# Designing a minibinder against a DUF4440 domain-containing protein

Target, a DUF4440 domain-containing protein: MDITADSTGTGGAHNPPGKHGTHGTGGTGGTDGADRAADIEAVRQVVAAVQHAQRTEDSDEFVSLFREDAIWTTGHGRRLIGRDAISEFTHRVLPGAMKGALPTYEVTHVLFVRPDVAAVKVRQRYTAPGGGPVDGQPEGSPLYVIAREDGRWLLTACQNTEVLDV

Starting binder: SELEEVIREYAKPGDTFRILLVKYNRKARIYRVYARYSENGGEPRQKLFLIKDTDGDLEITNQMYPPFNYVEE

Co-folded model of the target and the binder:
Amino acid sequence: MDITADSTGTGGAHNPPGKHGTHGTGGTGGTDGADRAADIEAVRQVVAAVQHAQRTEDSDEFVSLFREDAIWTTGHGRRLIGRDAISEFTHRVLPGAMKGALPTYEVTHVLFVRPDVAAVKVRQRYTAPGGGPVDGQPEGSPLYVIAREDGRWLLTACQNTEVLDV
Amino acid sequence: SELEEVIREYAKPGDTFRILLVKYNRKARIYRVYARYSENGGEPRQKLFLIKDTDGDLEITNQMYPPFNYVEE
């Protein structure tokens, strides 16, 4: 699955800028395409870091991924406003949380709302410690808003959503 | 309840709990039971039990402390 912004959904490699050559003019597709691909990779790395921090129960690493004013709503509606609240909650609930299941996160789509703001769809699944699925645990479909500040992409809003098997 | 009974059998001496929310996954035949759970008098945490229903026999198949879907109390 190629995770580029919008409806194209194709293109496993950067499109070469052949029609523009080496002009180097602003606004050409080649330069914009390389910038976008790097931004998609940076966004994927933030999600990978979420997975890593949760799997290793590293509350400080997890909290560090959030902008100071970030917000997080859990799958059952608990609202956490600001990184301090997220930190307090995370330090209380993350230690020991990975005993029965490990989260696996897959970025399924990246929508750039602005060049420096991405709305990111994530597929959250659980793996048992032995490597298989966890029967009866539904997957999650979080939405993450990730924004670039001073060259670093940070979580600014996280909405967890439980996928029901109705 | 049968769900409370199964969790009570899992609990070690000194553990206490109170069920907060029960959800049932029809396809898997698994109850997801969120409980406020205290290990040996320690600070309570929310614990999720997955309890499989096999023809009326209930068995805990997994348990975890779920930071992602924390139940508002």

Every structure and change in binding described here is computed, not measured.

1. The starting design is our baseline, so how would you categorise N62R: affinity-enhancing, affinity-reducing or neutral? It is predicted to reduce affinity greatly. Asn62, on the binder's fourth strand, hydrogen-bonds to the backbone of target Gly100 and rests against Gly100 and Val134. With arginine there, the binder cannot be placed reliably. A long, charged side chain may suit this small nonpolar patch poorly, though no trustworthy structure shows it. The baseline stays.

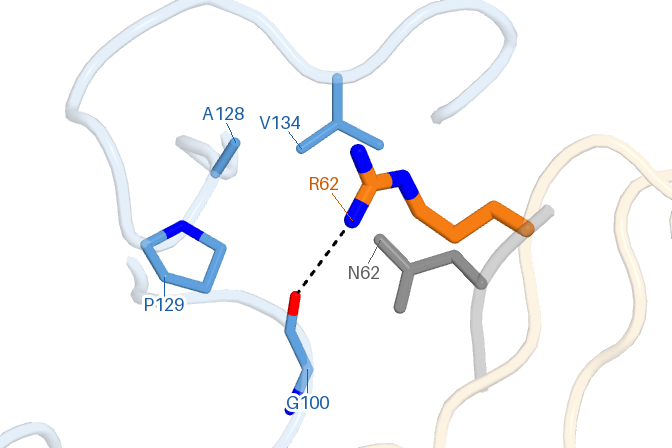
N62R near target Gly100, Ala128, Pro129 and Val134, with the old side chain gray, the new one orange and target residues blue. Dashes in these pictures mark polar contacts in a single prediction; only those that persist from model to model count as bonds in the text.

2. Do N62F and N69Y together bring a gain in affinity? Yes, predicted affinity improves. Binder Phe62 gives up the hydrogen bond to target Gly100 but lies against Gly100, Ala101 and Val134. In the binder's loop, Asn69 reaches only target Gly75 and His76. Tyr69 keeps the His76 contacts, extends to target Tyr126, Pro138 and Gly140, and hydrogen-bonds to Gln124 and the Gly140 backbone. Both rings plausibly bury more surface, but their contributions cannot be separated. Both enter the baseline.

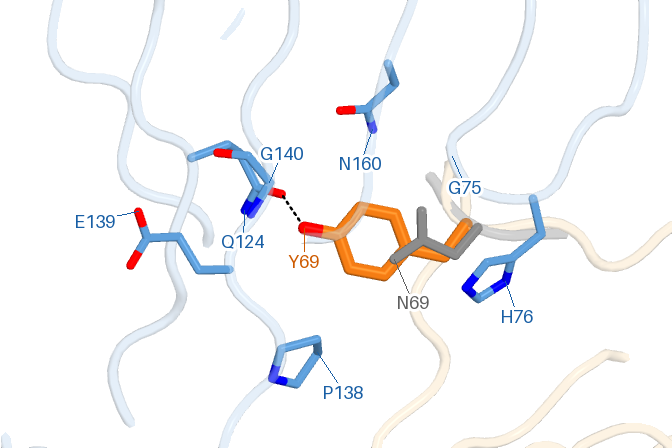
N69Y among target Gly75, His76, Gln124, Pro138 and Gly140.

3. Would L21N with L48R tighten or loosen the grip on the target? Loosen it severely, by prediction. Binder Leu21, on the first strand, meets target His76, while binder Leu48, on the third, meets target Pro138. The variant yields no dependable arrangement of the complex. Swapping leucines for polar side chains could spoil those contacts or unsettle the binder's own sheet. Neither replacement is kept.

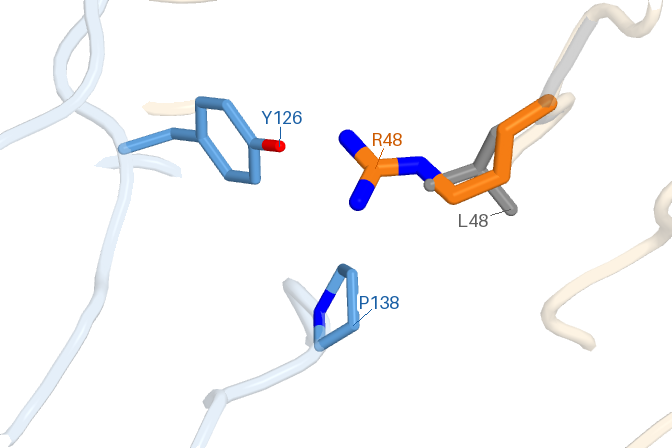
L48R near target Tyr126 and Pro138, with the variant laid onto the earlier design's pose.

4. Should a variant with R45N and L48W bind worse than the baseline? Yes, it is expected to bind worse. On the binder's third strand, Arg45 hydrogen-bonds to the backbone of target Val93 and Pro95, whereas the shorter asparagine makes no lasting contact. Binder Trp48 adds target Tyr126 and Gln137 to the leucine's contact with Pro138, but binder Tyr69 loses Pro138. The bulky ring may crowd its neighbour, or the missing arginine may matter more. We keep the baseline.

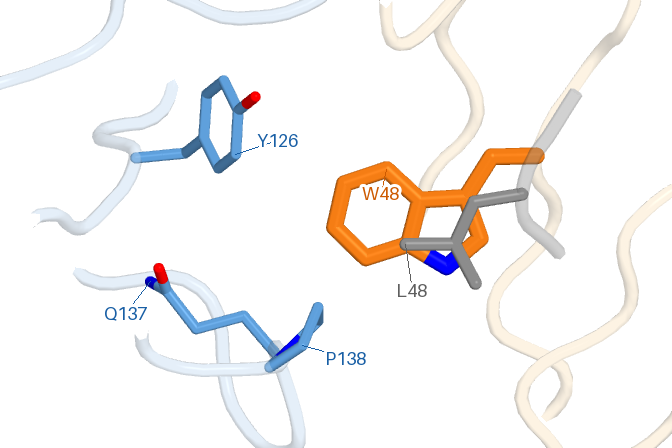
L48W beside target Tyr126, Gln137 and Pro138.

5. Could I30K and L48T give the binder a tighter hold? No, the modelled hold is far looser. Ile30, on the binder's second strand, sits against target Asp135, while lysine only grazes Asp135 and Gly136, forming no salt bridge despite its charge. Binder Thr48 lets go of target Pro138, and so does binder Tyr69. Thinner packing along this target loop probably outweighs the polar contacts gained elsewhere. The pair is dropped.

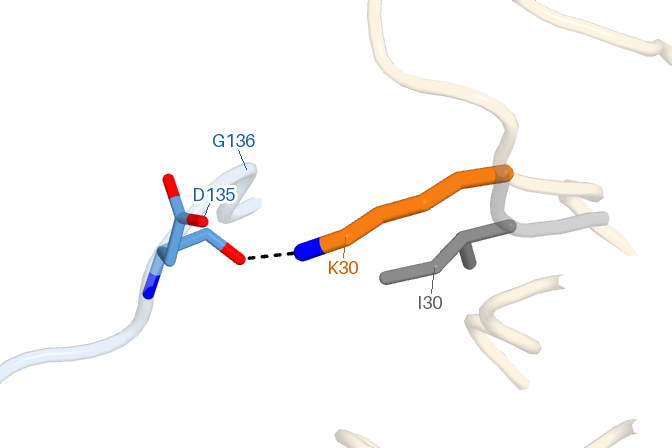
I30K beside target Asp135 and Gly136.

6. Is it correct to say that L21Y with Y69Q outperforms the baseline? No, computed binding is on par. Binder Tyr21 only brushes target His76, where leucine makes fuller contact. Binder Gln69 keeps its backbone hydrogen bond to His76 and finds the backbone of target Pro138, but lacks the tyrosine's broad packing. New hydrogen bonds from binder Arg32 to the backbone of target Gly136 and Gln137 may compensate. The baseline is unchanged.

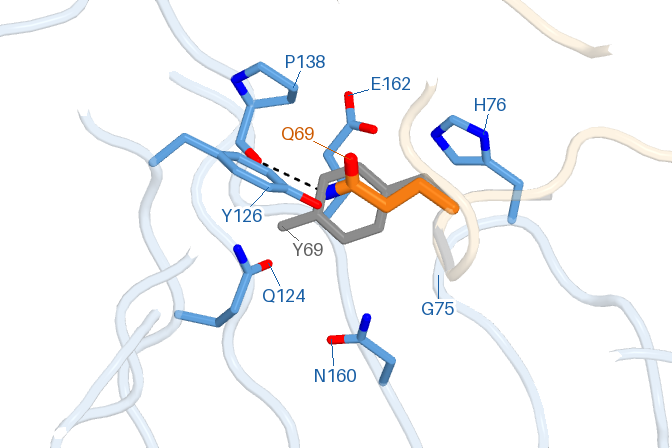
Y69Q among target Gly75, His76, Gln124, Tyr126 and Pro138.

7. Where does F68E belong: affinity-enhancing, affinity-reducing or neutral? On this baseline, it is predicted to be strongly affinity-reducing. Phe68, in the binder's loop, occupies a pocket formed by target Gln54, Phe62, Trp72 and Phe89. Glutamate hydrogen-bonds to target Gln54, Tyr105 and Gln124, but loses the target's Phe62 and Phe89 rings, along with its own backbone bonds to Gly75 and Asn160. Polar bonds apparently cannot repay the cost of leaving an aromatic pocket underfilled. The replacement is set aside.

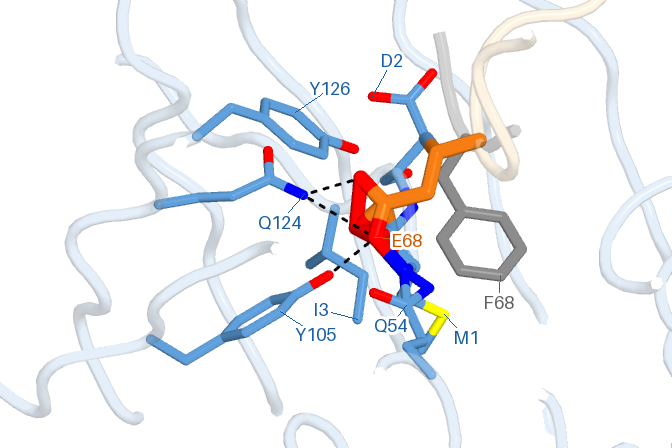
F68E near target Gln54, Tyr105, Gln124 and Tyr126.

8. Are L50E and V71Y a gain-of-affinity pair? No, predicted affinity falls sharply. Leu50, on the binder's third strand, touches target Gly136, and binder loop residue Val71 touches target His76. The variant's position on the target is too uncertain to read. Glutamate might be repelled by nearby target Asp135, or tyrosine might be too large beside His76, but these are guesses. Neither goes forward.

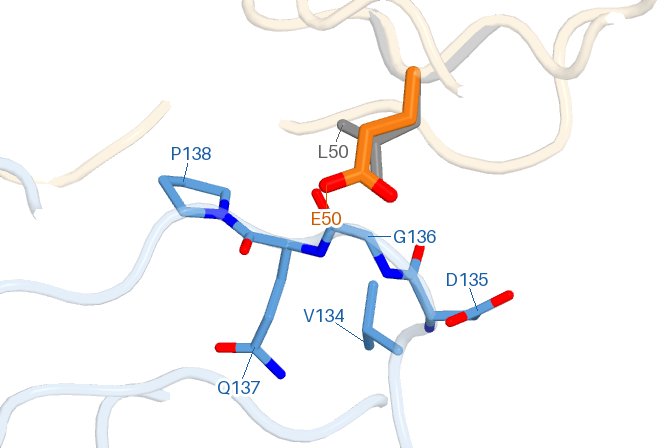
L50E beside the target stretch from Val134 to Pro138, with the variant laid onto the earlier design's pose.

9. Would P67F tighten or loosen the grip? Tighten it greatly, in the prediction. Pro67, in the binder's loop, lies against target Val93, Ala97 and Met98. Phenylalanine reaches into the pocket lined by target Gln54, Phe62, Trp72, Phe89, Thr90, Val93 and Leu94. The previous occupant, binder Phe68, now sits by target Tyr105, Gln124, Gly140, Pro142 and Asn160. Fuller burial in this largely hydrophobic pocket is the likely reason, and since the replacement comes alone, it earns the credit. P67F joins the baseline.

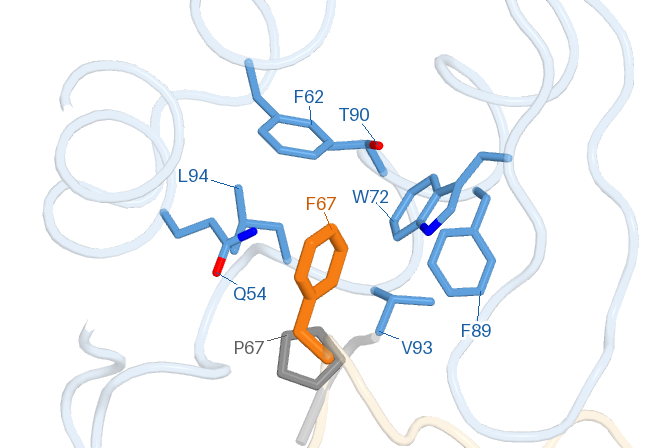
P67F among target Gln54, Phe62, Trp72, Phe89, Thr90, Val93 and Leu94.

10. Should we expect K23L with F62Y to bind worse than the baseline? Yes, it is computed to bind worse. Lys23, on the binder's first strand, hydrogen-bonds to target His76 and forms a salt bridge with Glu162, and leucine can do neither. Binder Tyr62 gains a hydrogen bond to the backbone of target Gly100 but loses Ala101 and Ala128. Either the lost charge pairing or the reduced packing could be responsible. Both are discarded.

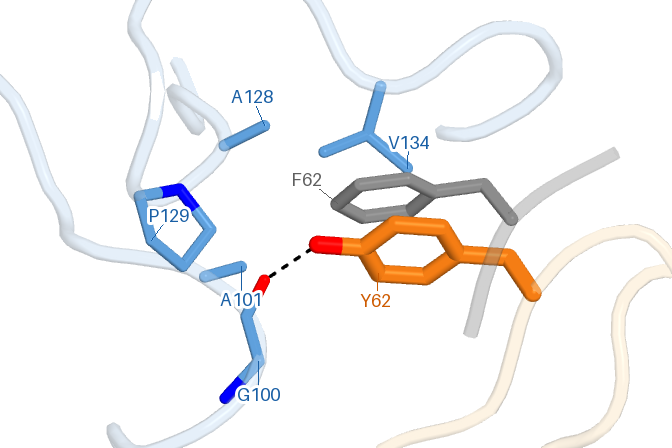
F62Y near target Gly100, Ala101, Ala128, Pro129 and Val134.

11. Could Y34F together with F68E give a tighter hold? Yes, the predicted hold is tighter. On the binder's second strand, Phe34 leans on target His76 just as tyrosine does. Binder Glu68 keeps the backbone bond to target Gly75 and exchanges some of the ring's packing for hydrogen bonds to Gln54, Gln124 and Tyr126. The contrast with trial 7 probably arises because binder Phe67 now fills the aromatic pocket, leaving position 68 among polar groups, although Y34F may contribute too. Both are carried into the baseline.

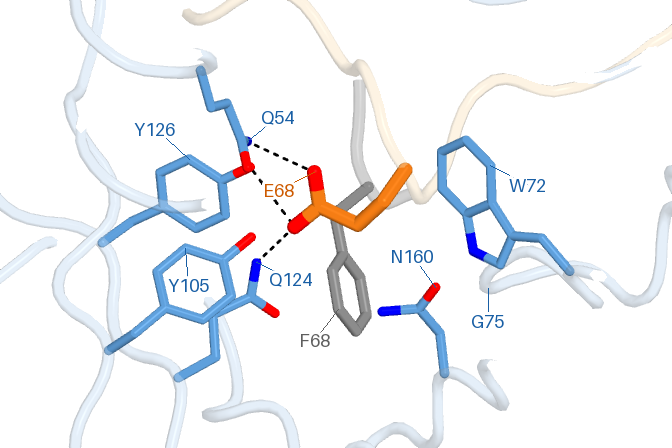
F68E among target Gln54, Trp72, Gly75, Tyr105, Gln124, Tyr126 and Asn160.

12. Is it fair to say that A28E with E72D outperforms the baseline? No, predicted binding is about level. Binder loop residue Ala28 hardly reaches the target, while glutamate hydrogen-bonds to the backbone of target Gly136. Near the binder's end, Glu72 forms salt bridges with target Arg78 and Arg92, and the shorter aspartate retains only Arg78. The gain and loss may cancel, or each may be minor. The baseline stands.

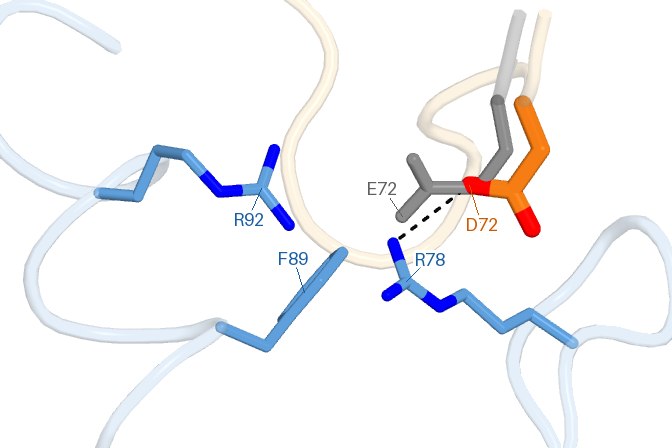
E72D near target Arg78, Phe89 and Arg92.

13. How would you class L48P with F67Y: enhancing, reducing or neutral for affinity? Reducing, and by a large predicted margin. Binder Tyr67 stays in the pocket and hydrogen-bonds to target Thr90, but loses target Phe62. Binder Leu48 by now only skims target Gln137, and proline has no stable contact. Burying a hydroxyl can be costly, and proline removes a backbone hydrogen-bond donor from a strand, so either could explain the decline. Neither is retained.

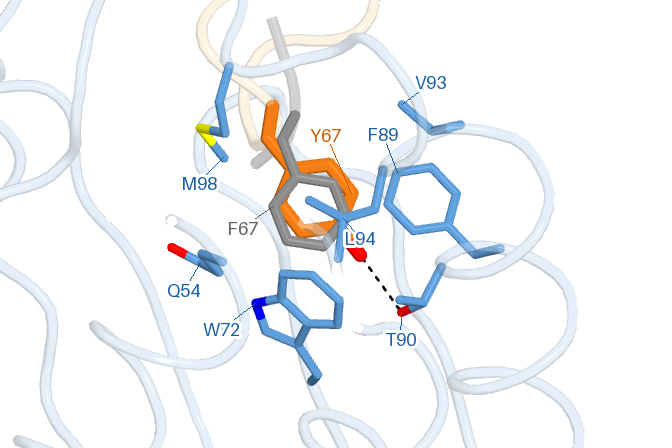
F67Y among target Gln54, Trp72, Phe89, Thr90, Val93, Leu94 and Met98.

14. Is A28T a gain-of-affinity replacement? No, computed affinity is essentially unchanged. Binder Ala28 lies at the fringe of target Asp135 and Gly136, and threonine establishes no persistent contact. As with glutamate in trial 12, this position seems too peripheral to matter much. Alanine stays.

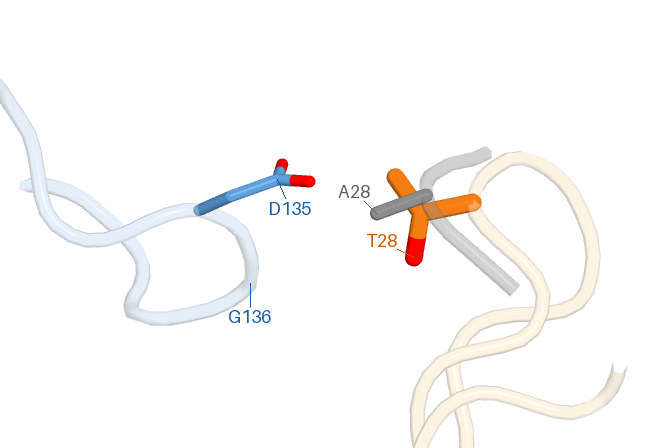
A28T near target Asp135 and Gly136.

15. Would L50M with F67L tighten the grip or loosen it? Loosen it, according to the prediction. Binder Met50 settles against target Gln137, which leucine scarcely reaches. Binder Leu67 still meets target Gln54, Trp72, Val93 and Leu94, but no longer the target's Phe62, Phe89 or Thr90. The smaller side chain probably underfills the pocket, though the methionine's effect is not isolated. We stay with the baseline.

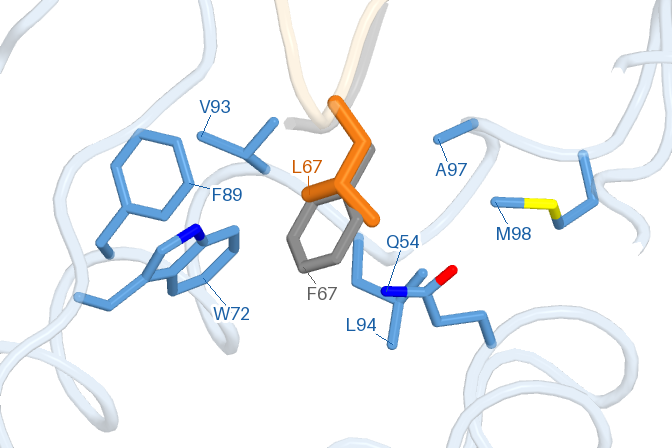
F67L among target Gln54, Trp72, Phe89, Val93 and Leu94.

16. Should the variant with I30H and R45Y bind worse than the baseline? No, it is expected to bind about the same. Binder His30 covers target Asp135 and Gly136 as isoleucine does. Binder Tyr45 loses the arginine's hydrogen bond to the backbone of target Pro95 and its contact with Gly96, but also removes a positive charge near target Lys99. These effects may offset each other, and the arginine appears dispensable here. Neither replacement is adopted.

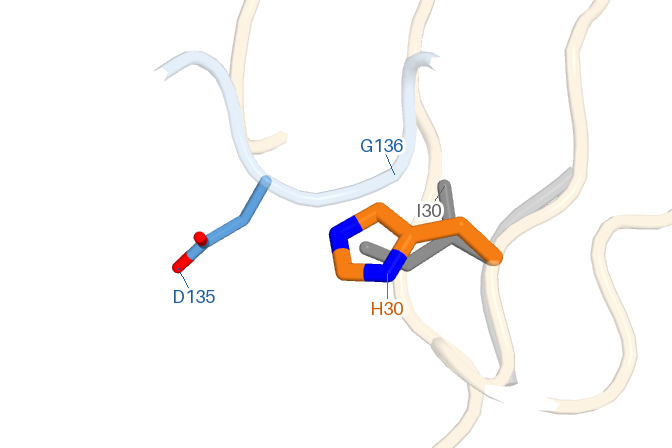
I30H beside target Asp135 and Gly136.

17. Could F62M and E72A strengthen the hold? No, the modelled hold stays similar. Binder Met62 preserves the ring's contacts with target Gly100, Ala101, Ala128 and Val134, missing only Pro129. Binder Ala72 gives up the salt bridges to target Arg78 and Arg92, yet touches Gly77 and Arg78 and forms a backbone hydrogen bond with His76. A flexible nonpolar side chain seems adequate at position 62, and the salt bridges seem replaceable. The baseline remains.

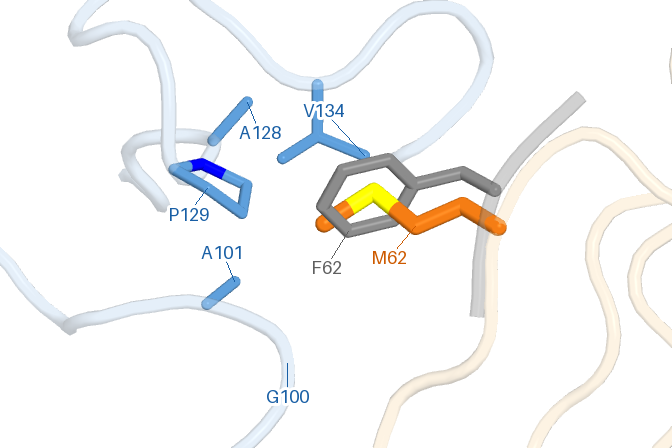
F62M near target Gly100, Ala101, Ala128, Pro129 and Val134.

The best design overall comes from trial 11 and carries Y34F, N62F, P67F, F68E and N69Y. It is predicted to bind far better than the start, with a confidently modelled interface.

Its sequence: SELEEVIREYAKPGDTFRILLVKYNRKARIYRVFARYSENGGEPRQKLFLIKDTDGDLEITFQMYPFEYYVEE

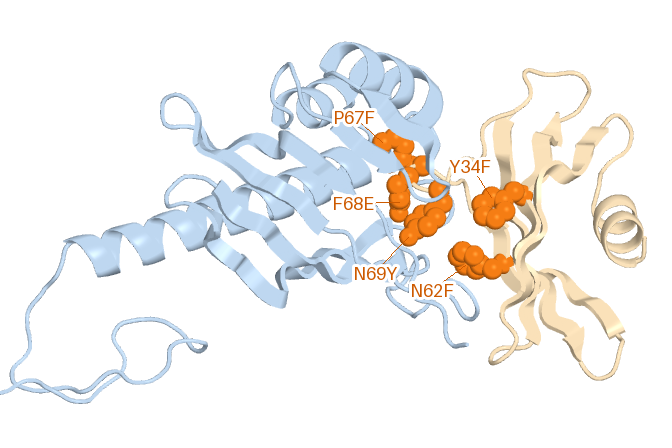
The whole final complex, with the target pale blue, the binder pale orange and side chains that differ from the start as orange spheres.

What, then, does this target want from a binder? Above all, the predictions favor phenylalanine at binder position 67, filling the pocket around target Phe62, Trp72 and Phe89. With that pocket occupied, they accept glutamate at binder position 68, facing target Gln54, Gln124 and Tyr126, a gain seen together with binder Phe34 against target His76. They also favor a sizeable nonpolar side chain at binder position 62, phenylalanine or methionine, and tyrosine at 69 beside target His76, although a variant with glutamine there does about as well. Binder Lys23, paired with target Glu162, and binder Leu48 look worth keeping, though neither is tested alone. Binder positions 28 and 72 appear tolerant, as do 30 and 45 in some combinations.

The predictions disfavor arginine at binder position 62 and glutamate at 68 when no other ring fills the pocket. Less certainly, since these come from paired replacements, they argue against tyrosine or leucine at 67, proline at 48, and new charges at 30, 48 or 50, facing the target loop from Asp135 to Pro138.